# Fitting a nanobody to the ribonuclease P protein component

The target is the ribonuclease P protein component from a member of the Patescibacteria group.

Target sequence: MLPKENRLRLDKDIKTLFAKGKGVFGVICGIKYRSNHLSVSRFAVVVGIKVSKKAVVRNRLRRQIRAMLRQELEHFRPGYDLMILVRPAAVNQTRDEIQTDLLKNLKKTPVL

Starting binder, a nanobody numbered sequentially along its chain: QVQLQESGGGLVQAGGSLRLSCAASGTDFESDIFGWYRQAPGKEREFVAAIIDFDIIFYADSVKGRFTISRDNAKNTVYLQMNSLKPEDTAVYYCAVDTPGRLTGEWEHYWGQGTQVTVSS

Backbone model:
């Protein structure tokens, strides 16, 4: 579970990601990101119905990805807002495969 | 080539409704992130709504409860239903898309040409 200060939740901050953010395309996990001018980095994990129609599956993926982000939190540079966009391909992947793809794509952002 | 064609703008009285459409071509519509933005005279372009898939939706605070974004994958079209319109909603409304770049592997951002919405008091 991510600490509260590392959660991106406010609609205005998410709107700013769509207005001004950059993206990294990912087959398993895509990323939208931008500078936030805070002393921490914040993350949102987004899983849509195209990934699975089953809410239990979507919630499991959210929890898994939040745990992966939690494990790496001390290595992230502060000052960024990021949205992790889980793609439909994620449902057929192991936890390790998802983690490898997520970290590969995070390394393309300034947060790592 | 990516193209976004907006339609449905016009003049309407306060309290009225309009439905904007954005037809998309040259994109992988299902992988795309669509948004509506607007620009009033003398102001910067501002976010209105965004849709990822058909269940991940964000709205600006100023339009929550009045505007609804939706999509029709069979027609490659995104909609903005605007109800309870106010004079302050007067603006040029732009459709936008973030789509995966085939050669770069990065998201590319495209704008439509805009459609005028004018709300009279």
């Amino acid at each position: 579970m991510l600490p509260k200060e590392n959660r991106l939740r406010l609609d205005k901050d998410i709107k700013t990601l769509f207005a001004k953010g950059k993206g990294v395309f990912g087959v398993i996990c895509g990323i939208k990101y931008r500078s936030n001018h805070l002393s921490v980095s914040r993350f949102a994990v987004v899983v849509g119905i195209k990934v699975s129609k089953k809410a239990v599956v979507r919630n499991r993926l959210r929890r898994q990805i939040r745990a992966m982000l939690r494990q790496e939190l001390e290595h992230f540079r502060p000052g960024y807002d990021l949205m992790i966009l889980v793609r439909p391909a994620a449902v057929n992947q192991t936890r390790d495969e998802i983690q490898t793809d997520l970290l590969k794509n995070l390394k393309k952002t300034p947060v790592l | 080539q990516v193209q976004l064609q907006e339609s449905g703008g016009g003049l309407v009285q306060a309290g009225g409704s309009l439905r904007l459409s954005c037809a998309a071509s040259g994109t992988d519509f299902e992988s795309d992130i669509f948004g509506w933005y607007r620009q009033a005279p003398g102001k910067e372009r501002e976010f209105v709504a965004a849709i990822i898939d058909f269940d991940i939706i964000f709205y600006a605070d100023s339009v929550k409860g009045r505007f609804t974004i939706s999509r029709d994958n069979a027609k490659n079209t995104v909609y903005l239903q605007m109800n309870s319109l106010k004079p302050e909603d007067t603006a040029v409304y732009y459709c936008a898309v973030d789509t995966p770049g085939r050669l770069t592997g990065e998201w590319e951002h495209y704008w439509g040409q805009g459609t005028q919405v004018t709300v009279s008091s």

All structures and binding effects described here are computed estimates, not measurements, and only experiments could confirm them.

## The loops facing F18, K32 and K50

The first step makes two substitutions in the starting design, which serves as the first incumbent, the best design so far. D53V changes a CDR2 aspartate that packs against K50, a lysine in a target helix. D98N changes a CDR3 aspartate that forms a salt bridge with K32, on a target strand. With the incumbent as the baseline, D53V and D98N together are predicted to lower affinity for the target, so the incumbent stays. Neither new side chain is placed reliably. Both substitutions remove a negative charge near a target lysine, which may explain the loss, but the pair cannot say which one matters more.

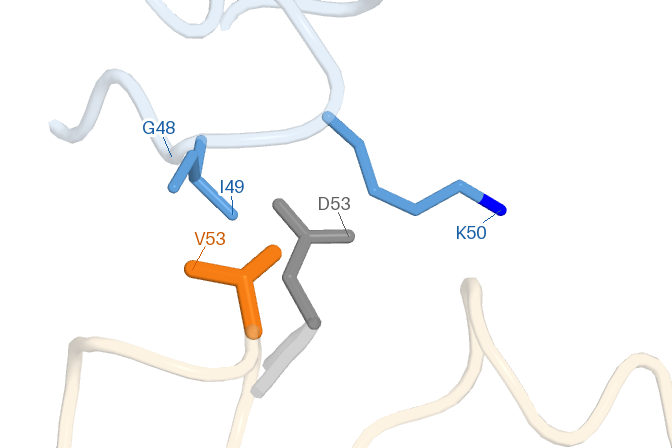
Close-up of D53V near target residues G48, I49 and K50, with the old side chain in gray, the new one in orange and the target in blue. The close-ups each come from a single predicted structure, whose polar contacts are dashed; the text counts only contacts that most of the models share.

The next step returns to the incumbent and tries A50Y. A50 sits in CDR2, where its small methyl side chain rests on F18, an aromatic residue in a target helix. Incorporating A50Y is predicted to reduce affinity, and the substitution is dropped. The model gives no dependable position for Y50. A plausible reason is size: tyrosine is far bulkier than alanine, and the space beside F18 may not admit it.

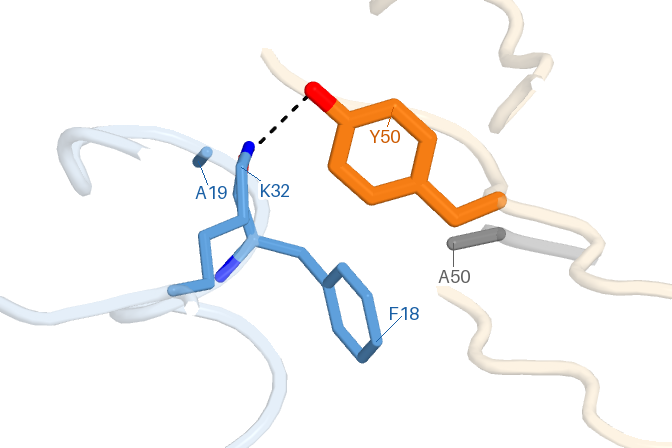
Close-up of A50Y near target residues F18, A19 and K32.

Step three takes D98 alone, with the substitution D98K. In the incumbent, this CDR3 aspartate holds its salt bridge with the target's K32. D98K is likely a setback, and D98 is retained. The new lysine has no settled position in the model, but the charge argument is simple: a positive side chain replaces a negative one opposite a positive target residue, so attraction probably gives way to repulsion.

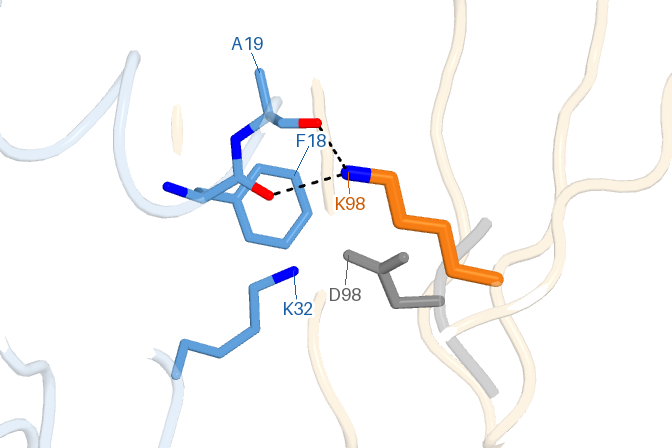
Close-up of D98K near target residues F18, A19 and K32.

Step four pairs D53Y with D55E, both in CDR2. D53 packs against the target's K50. D55 packs on I49, and its side chain hydrogen-bonds to the backbone of that same residue. The complex formed by the target and the binder bearing D53Y and D55E is likely no different from the one with the incumbent, which is kept. Neither replacement can be located with confidence. D55E at least preserves the negative charge, which may help it to be tolerated, though the pairing leaves the separate effects unknown.

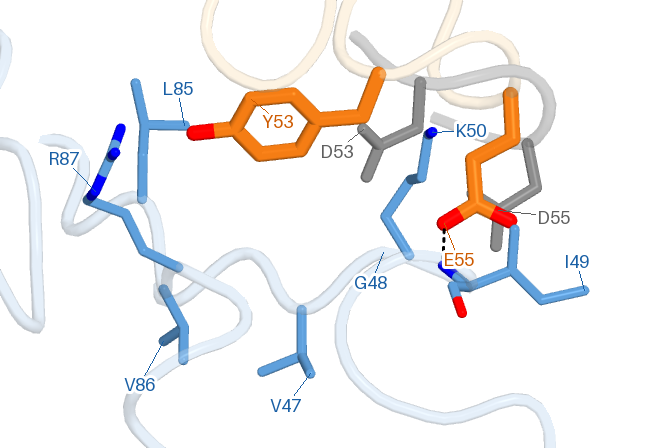
Close-up of D53Y and D55E near target residues V47 to K50 and L85 to R87.

Step five tests H109Y, near the end of CDR3. H109 makes only marginal contact with the target's F18. In the H109Y variant, the bond with the target is predicted to be weaker than in the incumbent, so the histidine stays. Y109 is not positioned clearly enough to show why, and the slight contact made by H109 does not explain the loss either.

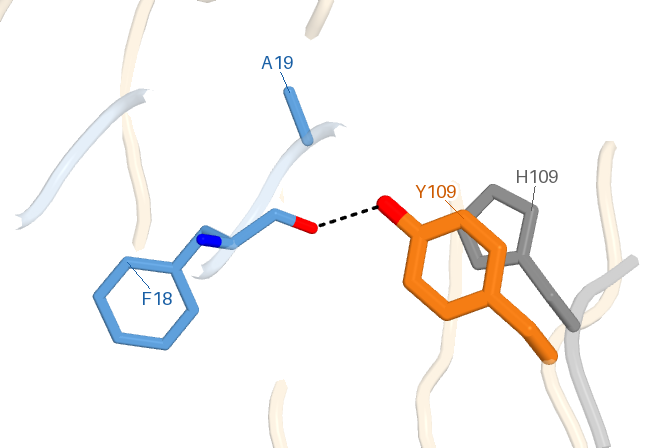
Close-up of H109Y near target residues F18 and A19.

## CDR2 and its neighbors beside I14, F18 and M83

Step six makes the substitution F58W. F58, in CDR2, packs against three hydrophobic target residues: I14 and F18 from helices and M83 from a strand. With the incumbent as the baseline, F58W is predicted to keep affinity for the target at the same level, and it is not carried forward. W58 still packs on I14 and F18 but no longer on M83. One large aromatic ring replaces another, which probably preserves most of the hydrophobic contact.

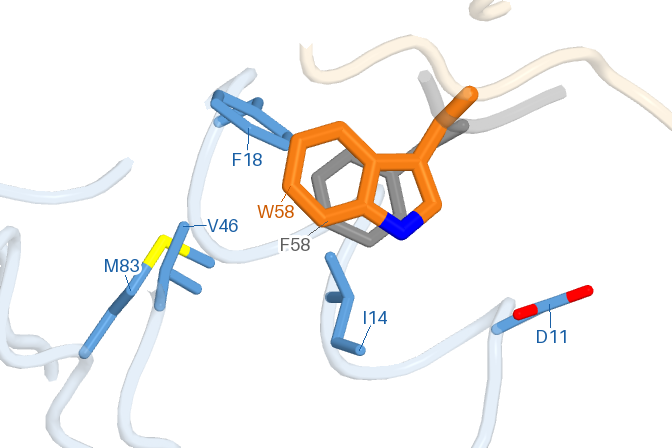
Close-up of F58W near target residues D11, I14, F18, V46 and M83.

Step seven combines I33D, in CDR1, with F58L. I33 packs on the target's F18, while F58 covers I14, F18 and M83. Incorporating I33D and F58L is predicted to reduce affinity, and both are set aside. The model settles on no clear position for either new residue. Placing a charged aspartate against F18 is likely unfavorable, and leucine gives up the aromatic ring at position 58, but the two effects cannot be separated here.

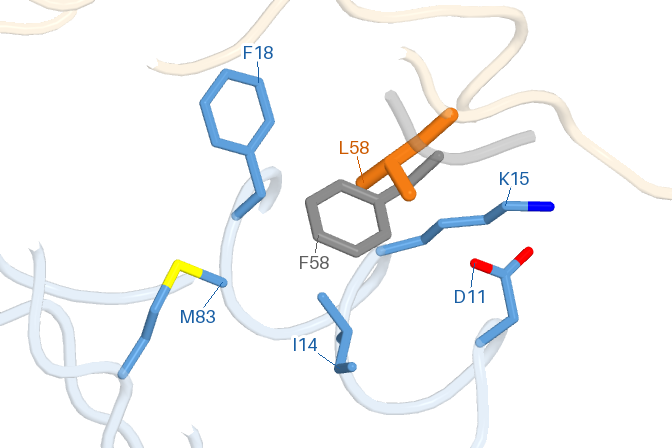
Close-up of F58L near target residues D11, I14, K15, F18 and M83.

Step eight joins D53I, in CDR2, with E106P, in CDR3. D53 packs against K50, and E106 lies at the edge of contact with G23 and F25 on a target strand. The combination of D53I and E106P is likely a setback, leaving the incumbent unchanged. Neither new side chain has a trustworthy position. Isoleucine removes the negative charge beside K50 and proline restricts the loop backbone; either could contribute, and nothing here tells them apart.

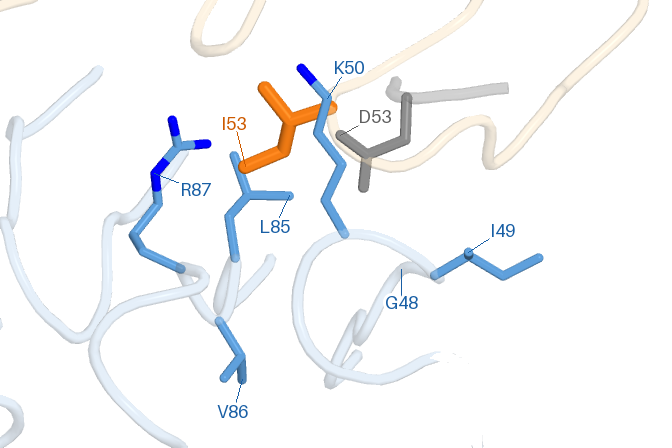
Close-up of D53I, laid onto the earlier design's pose, near target residues G48 to K50 and L85 to R87.

Step nine tries Y59K, also in CDR2. Y59 only grazes the target's D11 and K15, both in a helix. The complex formed by the target and the binder bearing Y59K is likely no different from the one with the incumbent, and Y59 remains. K59 now forms a hydrogen bond to K15, but through its own backbone rather than its side chain. The lysine side chain itself therefore seems to add little.

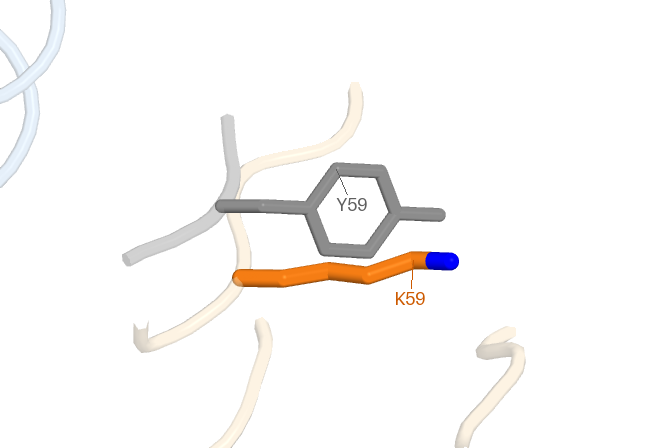
Close-up of Y59K, with no target residue close enough to be drawn.

Step ten makes the substitution I52Y in CDR2, where I52 packs on the target's F18. In the I52Y variant, the bond with the target is predicted to be as strong as in the incumbent, so the change is not adopted. The position of Y52 is uncertain, and the modelled contacts do not show how tyrosine makes up for the lost isoleucine.

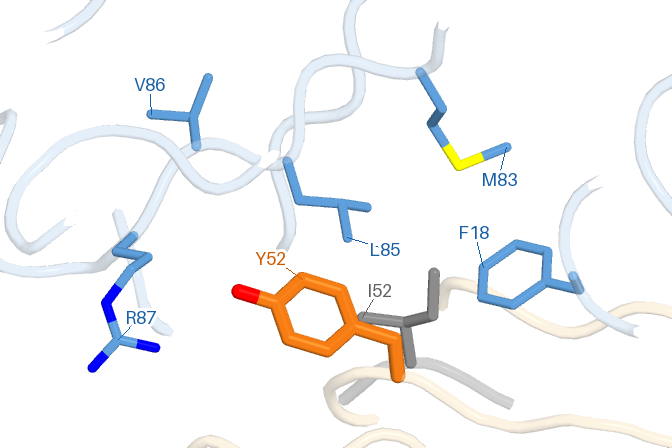
Close-up of I52Y near target residues F18, M83 and L85 to R87.

Step eleven pairs S31Y, in CDR1, with F58Y, in CDR2. S31 has only a glancing contact with R87, in a target loop, while F58 packs on I14, F18 and M83. With the incumbent as the baseline, S31Y and F58Y together are predicted to keep affinity for the target where it was, and neither is carried forward. Y31 packs on R87, and the binder's W107 gains contact with L85. Y58 keeps I14 and F18 but loses M83. These gains and losses may simply offset one another.

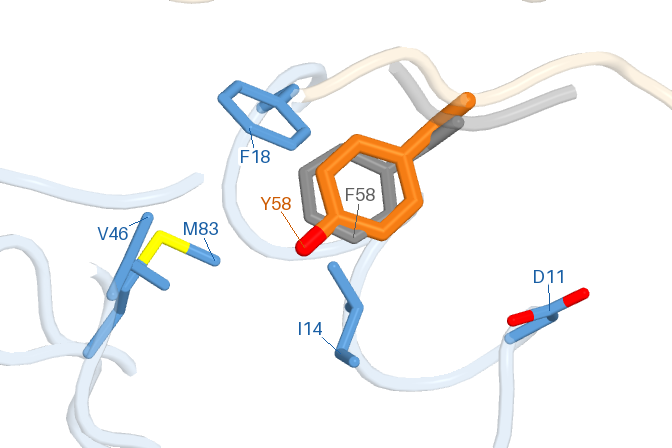
Close-up of F58Y near target residues D11, I14, F18, V46 and M83.

## CDR3 and CDR1 along the G23–V27 stretch

Step twelve makes the substitution W107Y in CDR3. W107 packs along the target strand at G23, V24 and F25, and its side chain hydrogen-bonds to the backbone of V24. Incorporating W107Y is predicted to boost affinity, and the variant becomes the new incumbent. Y107 keeps the packing on all three residues but loses the hydrogen bond to V24. Elsewhere, the binder's I33 gains contact with K32, F47 with F18, and I52 with L85. A smaller aromatic side chain may let these neighbors sit closer to the target.

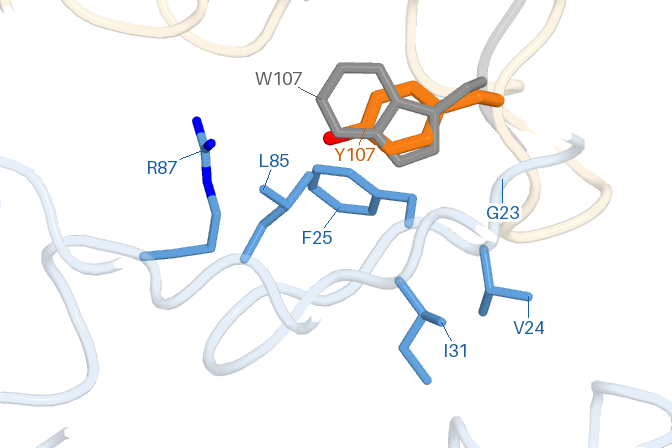
Close-up of W107Y near target residues G23, V24, F25, I31, L85 and R87.

Step thirteen builds on that design with S31D. S31, in CDR1, has slight contact with the target's F25 and R87. S31D is likely an improvement, and it is carried forward. D31 packs on F25 and forms a salt bridge with R87. The likely reason is charge: a neutral side chain gives way to a negative one beside a positively charged arginine.

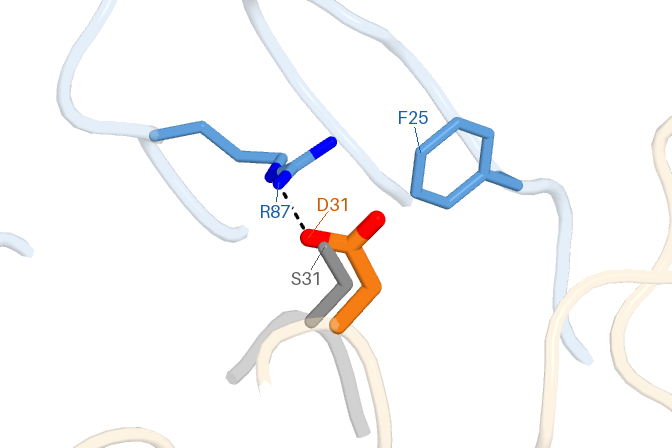
Close-up of S31D near target residues F25 and R87.

Step fourteen returns to the CDR3 aspartate with D98Y. D98 still holds its salt bridge with the target's K32. The complex formed by the target and the binder bearing D98Y is likely much looser than with the incumbent, a large loss, and D98 is kept. Y98 does stay engaged, packing on K32 and hydrogen-bonding to it, and the binder's D53 gains a hydrogen bond to the backbone of K50. The probable lesson is that these contacts do not replace the negative charge opposite K32.

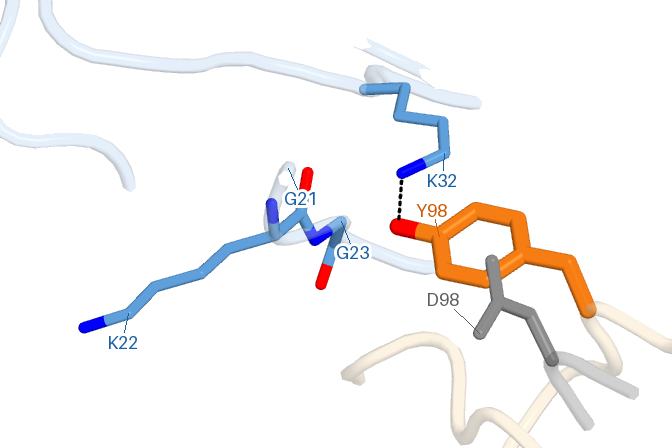
Close-up of D98Y near target residues G21, K22, G23 and K32.

Step fifteen makes two CDR3 substitutions, G101N and G105W. G101 has no lasting contact with the target. G105 pairs with F25 through a hydrogen bond between the two backbones. In the variant with G101N and G105W, the bond with the target is predicted to be stronger than in the incumbent, and both changes are carried forward. W105 keeps the backbone pairing and adds packing on F25, G26 and V27. N101 still has no lasting contact. The binder's R102 now packs on F25, although its positive charge lies near that of R87. The added hydrophobic surface of W105 is a likely contributor, but G101N has not been tested apart from it.

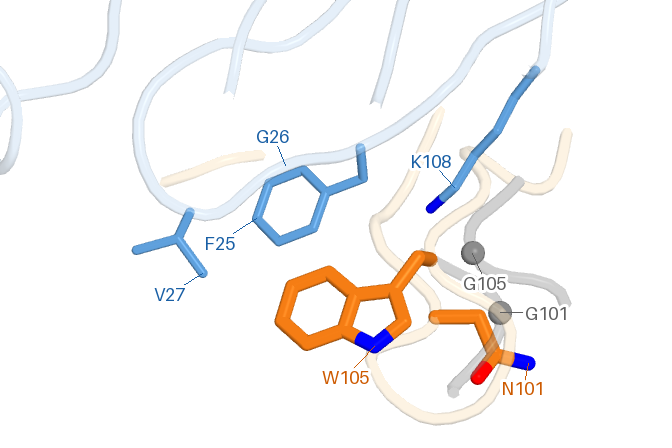
Close-up of G101N and G105W near target residues F25, G26, V27 and K108.

## CDR2 at I14 and V46–K50, and CDR3 at F25

Step sixteen combines D53E and I56L in CDR2. D53 packs against the target's K50, and I56 packs on V46 and G48. With the incumbent as the baseline, D53E and I56L together are predicted to lower affinity for the target, so neither is kept. E53 still packs on K50, and L56 touches V47 as well as V46 and G48. The one contact lost elsewhere is between the binder's W105 and G26. These small differences do not clearly account for the result, and the pair does not show which substitution is responsible.

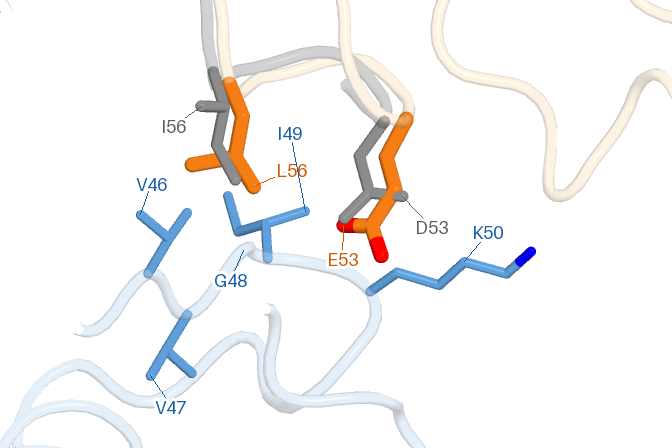
Close-up of D53E and I56L near target residues V46, V47, G48, I49 and K50.

Step seventeen revisits position 50 with A50V. A50 still rests on the target's F18. Incorporating A50V is predicted to boost affinity, and the substitution joins the incumbent. V50 packs on I14 as well as F18. The binder's D53 gains packing on G48 and a hydrogen bond to the backbone of I49, while the side-chain hydrogen bond of Y37 moves from the backbone of F18 to that of K15. I33 loses contact with K32, and F47 with F18. A modest increase in hydrophobic size probably fills space here that a tyrosine would overfill.

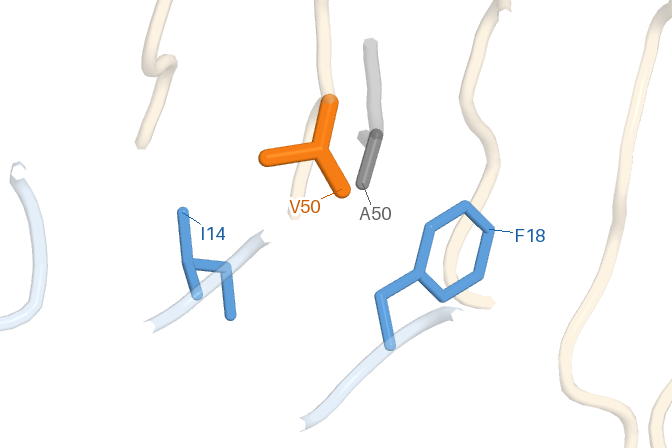
Close-up of A50V near target residues I14 and F18.

Step eighteen tests P100M in CDR3, where P100 packs on the target's F25. P100M is likely a wash, and the proline stays. M100 keeps F25 and also reaches R87, while the binder's I52 gains V46. In exchange, D31 loses its packing on F25. The new contacts may do no more than balance that loss.

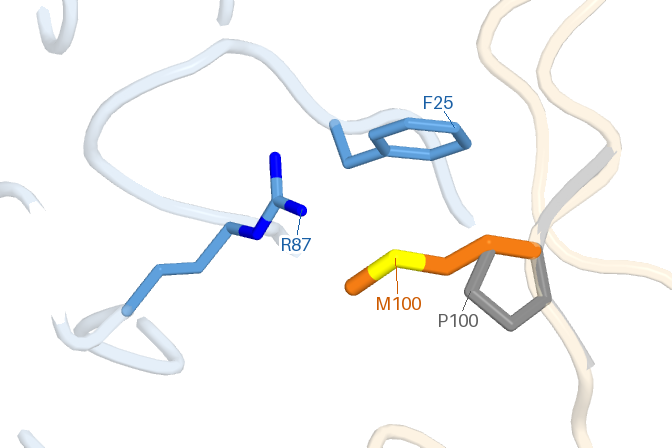
Close-up of P100M near target residues F25 and R87.

## The resulting complex

The overall best design is the one reached with A50V. It carries five substitutions relative to the starting binder: S31D, A50V, G101N, G105W and W107Y. It is predicted to bind far better than the start, and its modelled interface is well defined.

Final binder: QVQLQESGGGLVQAGGSLRLSCAASGTDFEDDIFGWYRQAPGKEREFVAVIIDFDIIFYADSVKGRFTISRDNAKNTVYLQMNSLKPEDTAVYYCAVDTPNRLTWEYEHYWGQGTQVTVSS

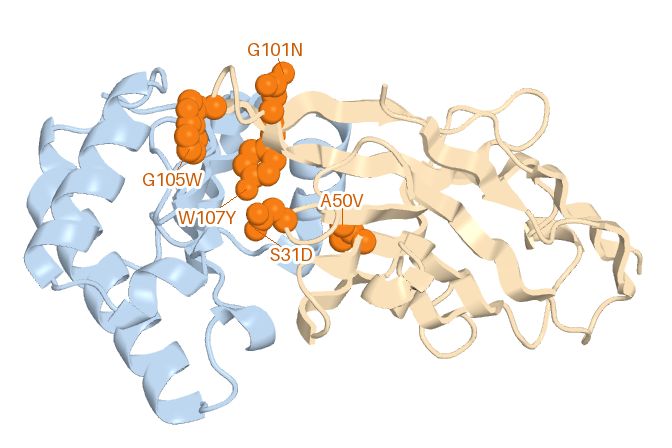
The whole final complex, with the target in pale blue, the binder in pale orange and the side chains that differ from the start as orange spheres.

## What this target wants from a binder

The predictions favor negative charge opposite the target's basic residues. D98 is the clearest case: lysine and tyrosine each do worse there when tried alone, and asparagine does worse alongside D53V. D31 meets R87 in the same way, whereas a tyrosine at position 31, tested together with F58Y, brings no gain. Keeping D53 also looks prudent, since in the final model it hydrogen-bonds to the backbones of I49 and K50. The evidence there is weaker, because every substitution at position 53 came with another.

Beside I14 and F18, the predictions favor a compact hydrophobic side chain at position 50: valine does better than alanine, and tyrosine does worse. Position 58 appears to want an aromatic residue. Tryptophan alone is neutral, as is tyrosine paired with S31Y, while leucine falls short only in company with I33D. A hydrophobic residue at position 33 seems sensible for the same surface, though that too rests on the paired result.

Along G23 to V27, aromatic side chains in CDR3 suit the strand and the loop that follows it. Y107 is favored over tryptophan, and W105 probably helps by covering F25, G26 and V27 while its backbone stays paired with F25. H109 is best left as histidine, for reasons the contacts leave open.

What to avoid, on these predictions, is positive or neutral side chains facing K32 and a bulky ring at position 50. It is also unwise to assume that more contacts mean tighter binding: D98Y and P100M both gain contacts, and neither is predicted to improve the binder.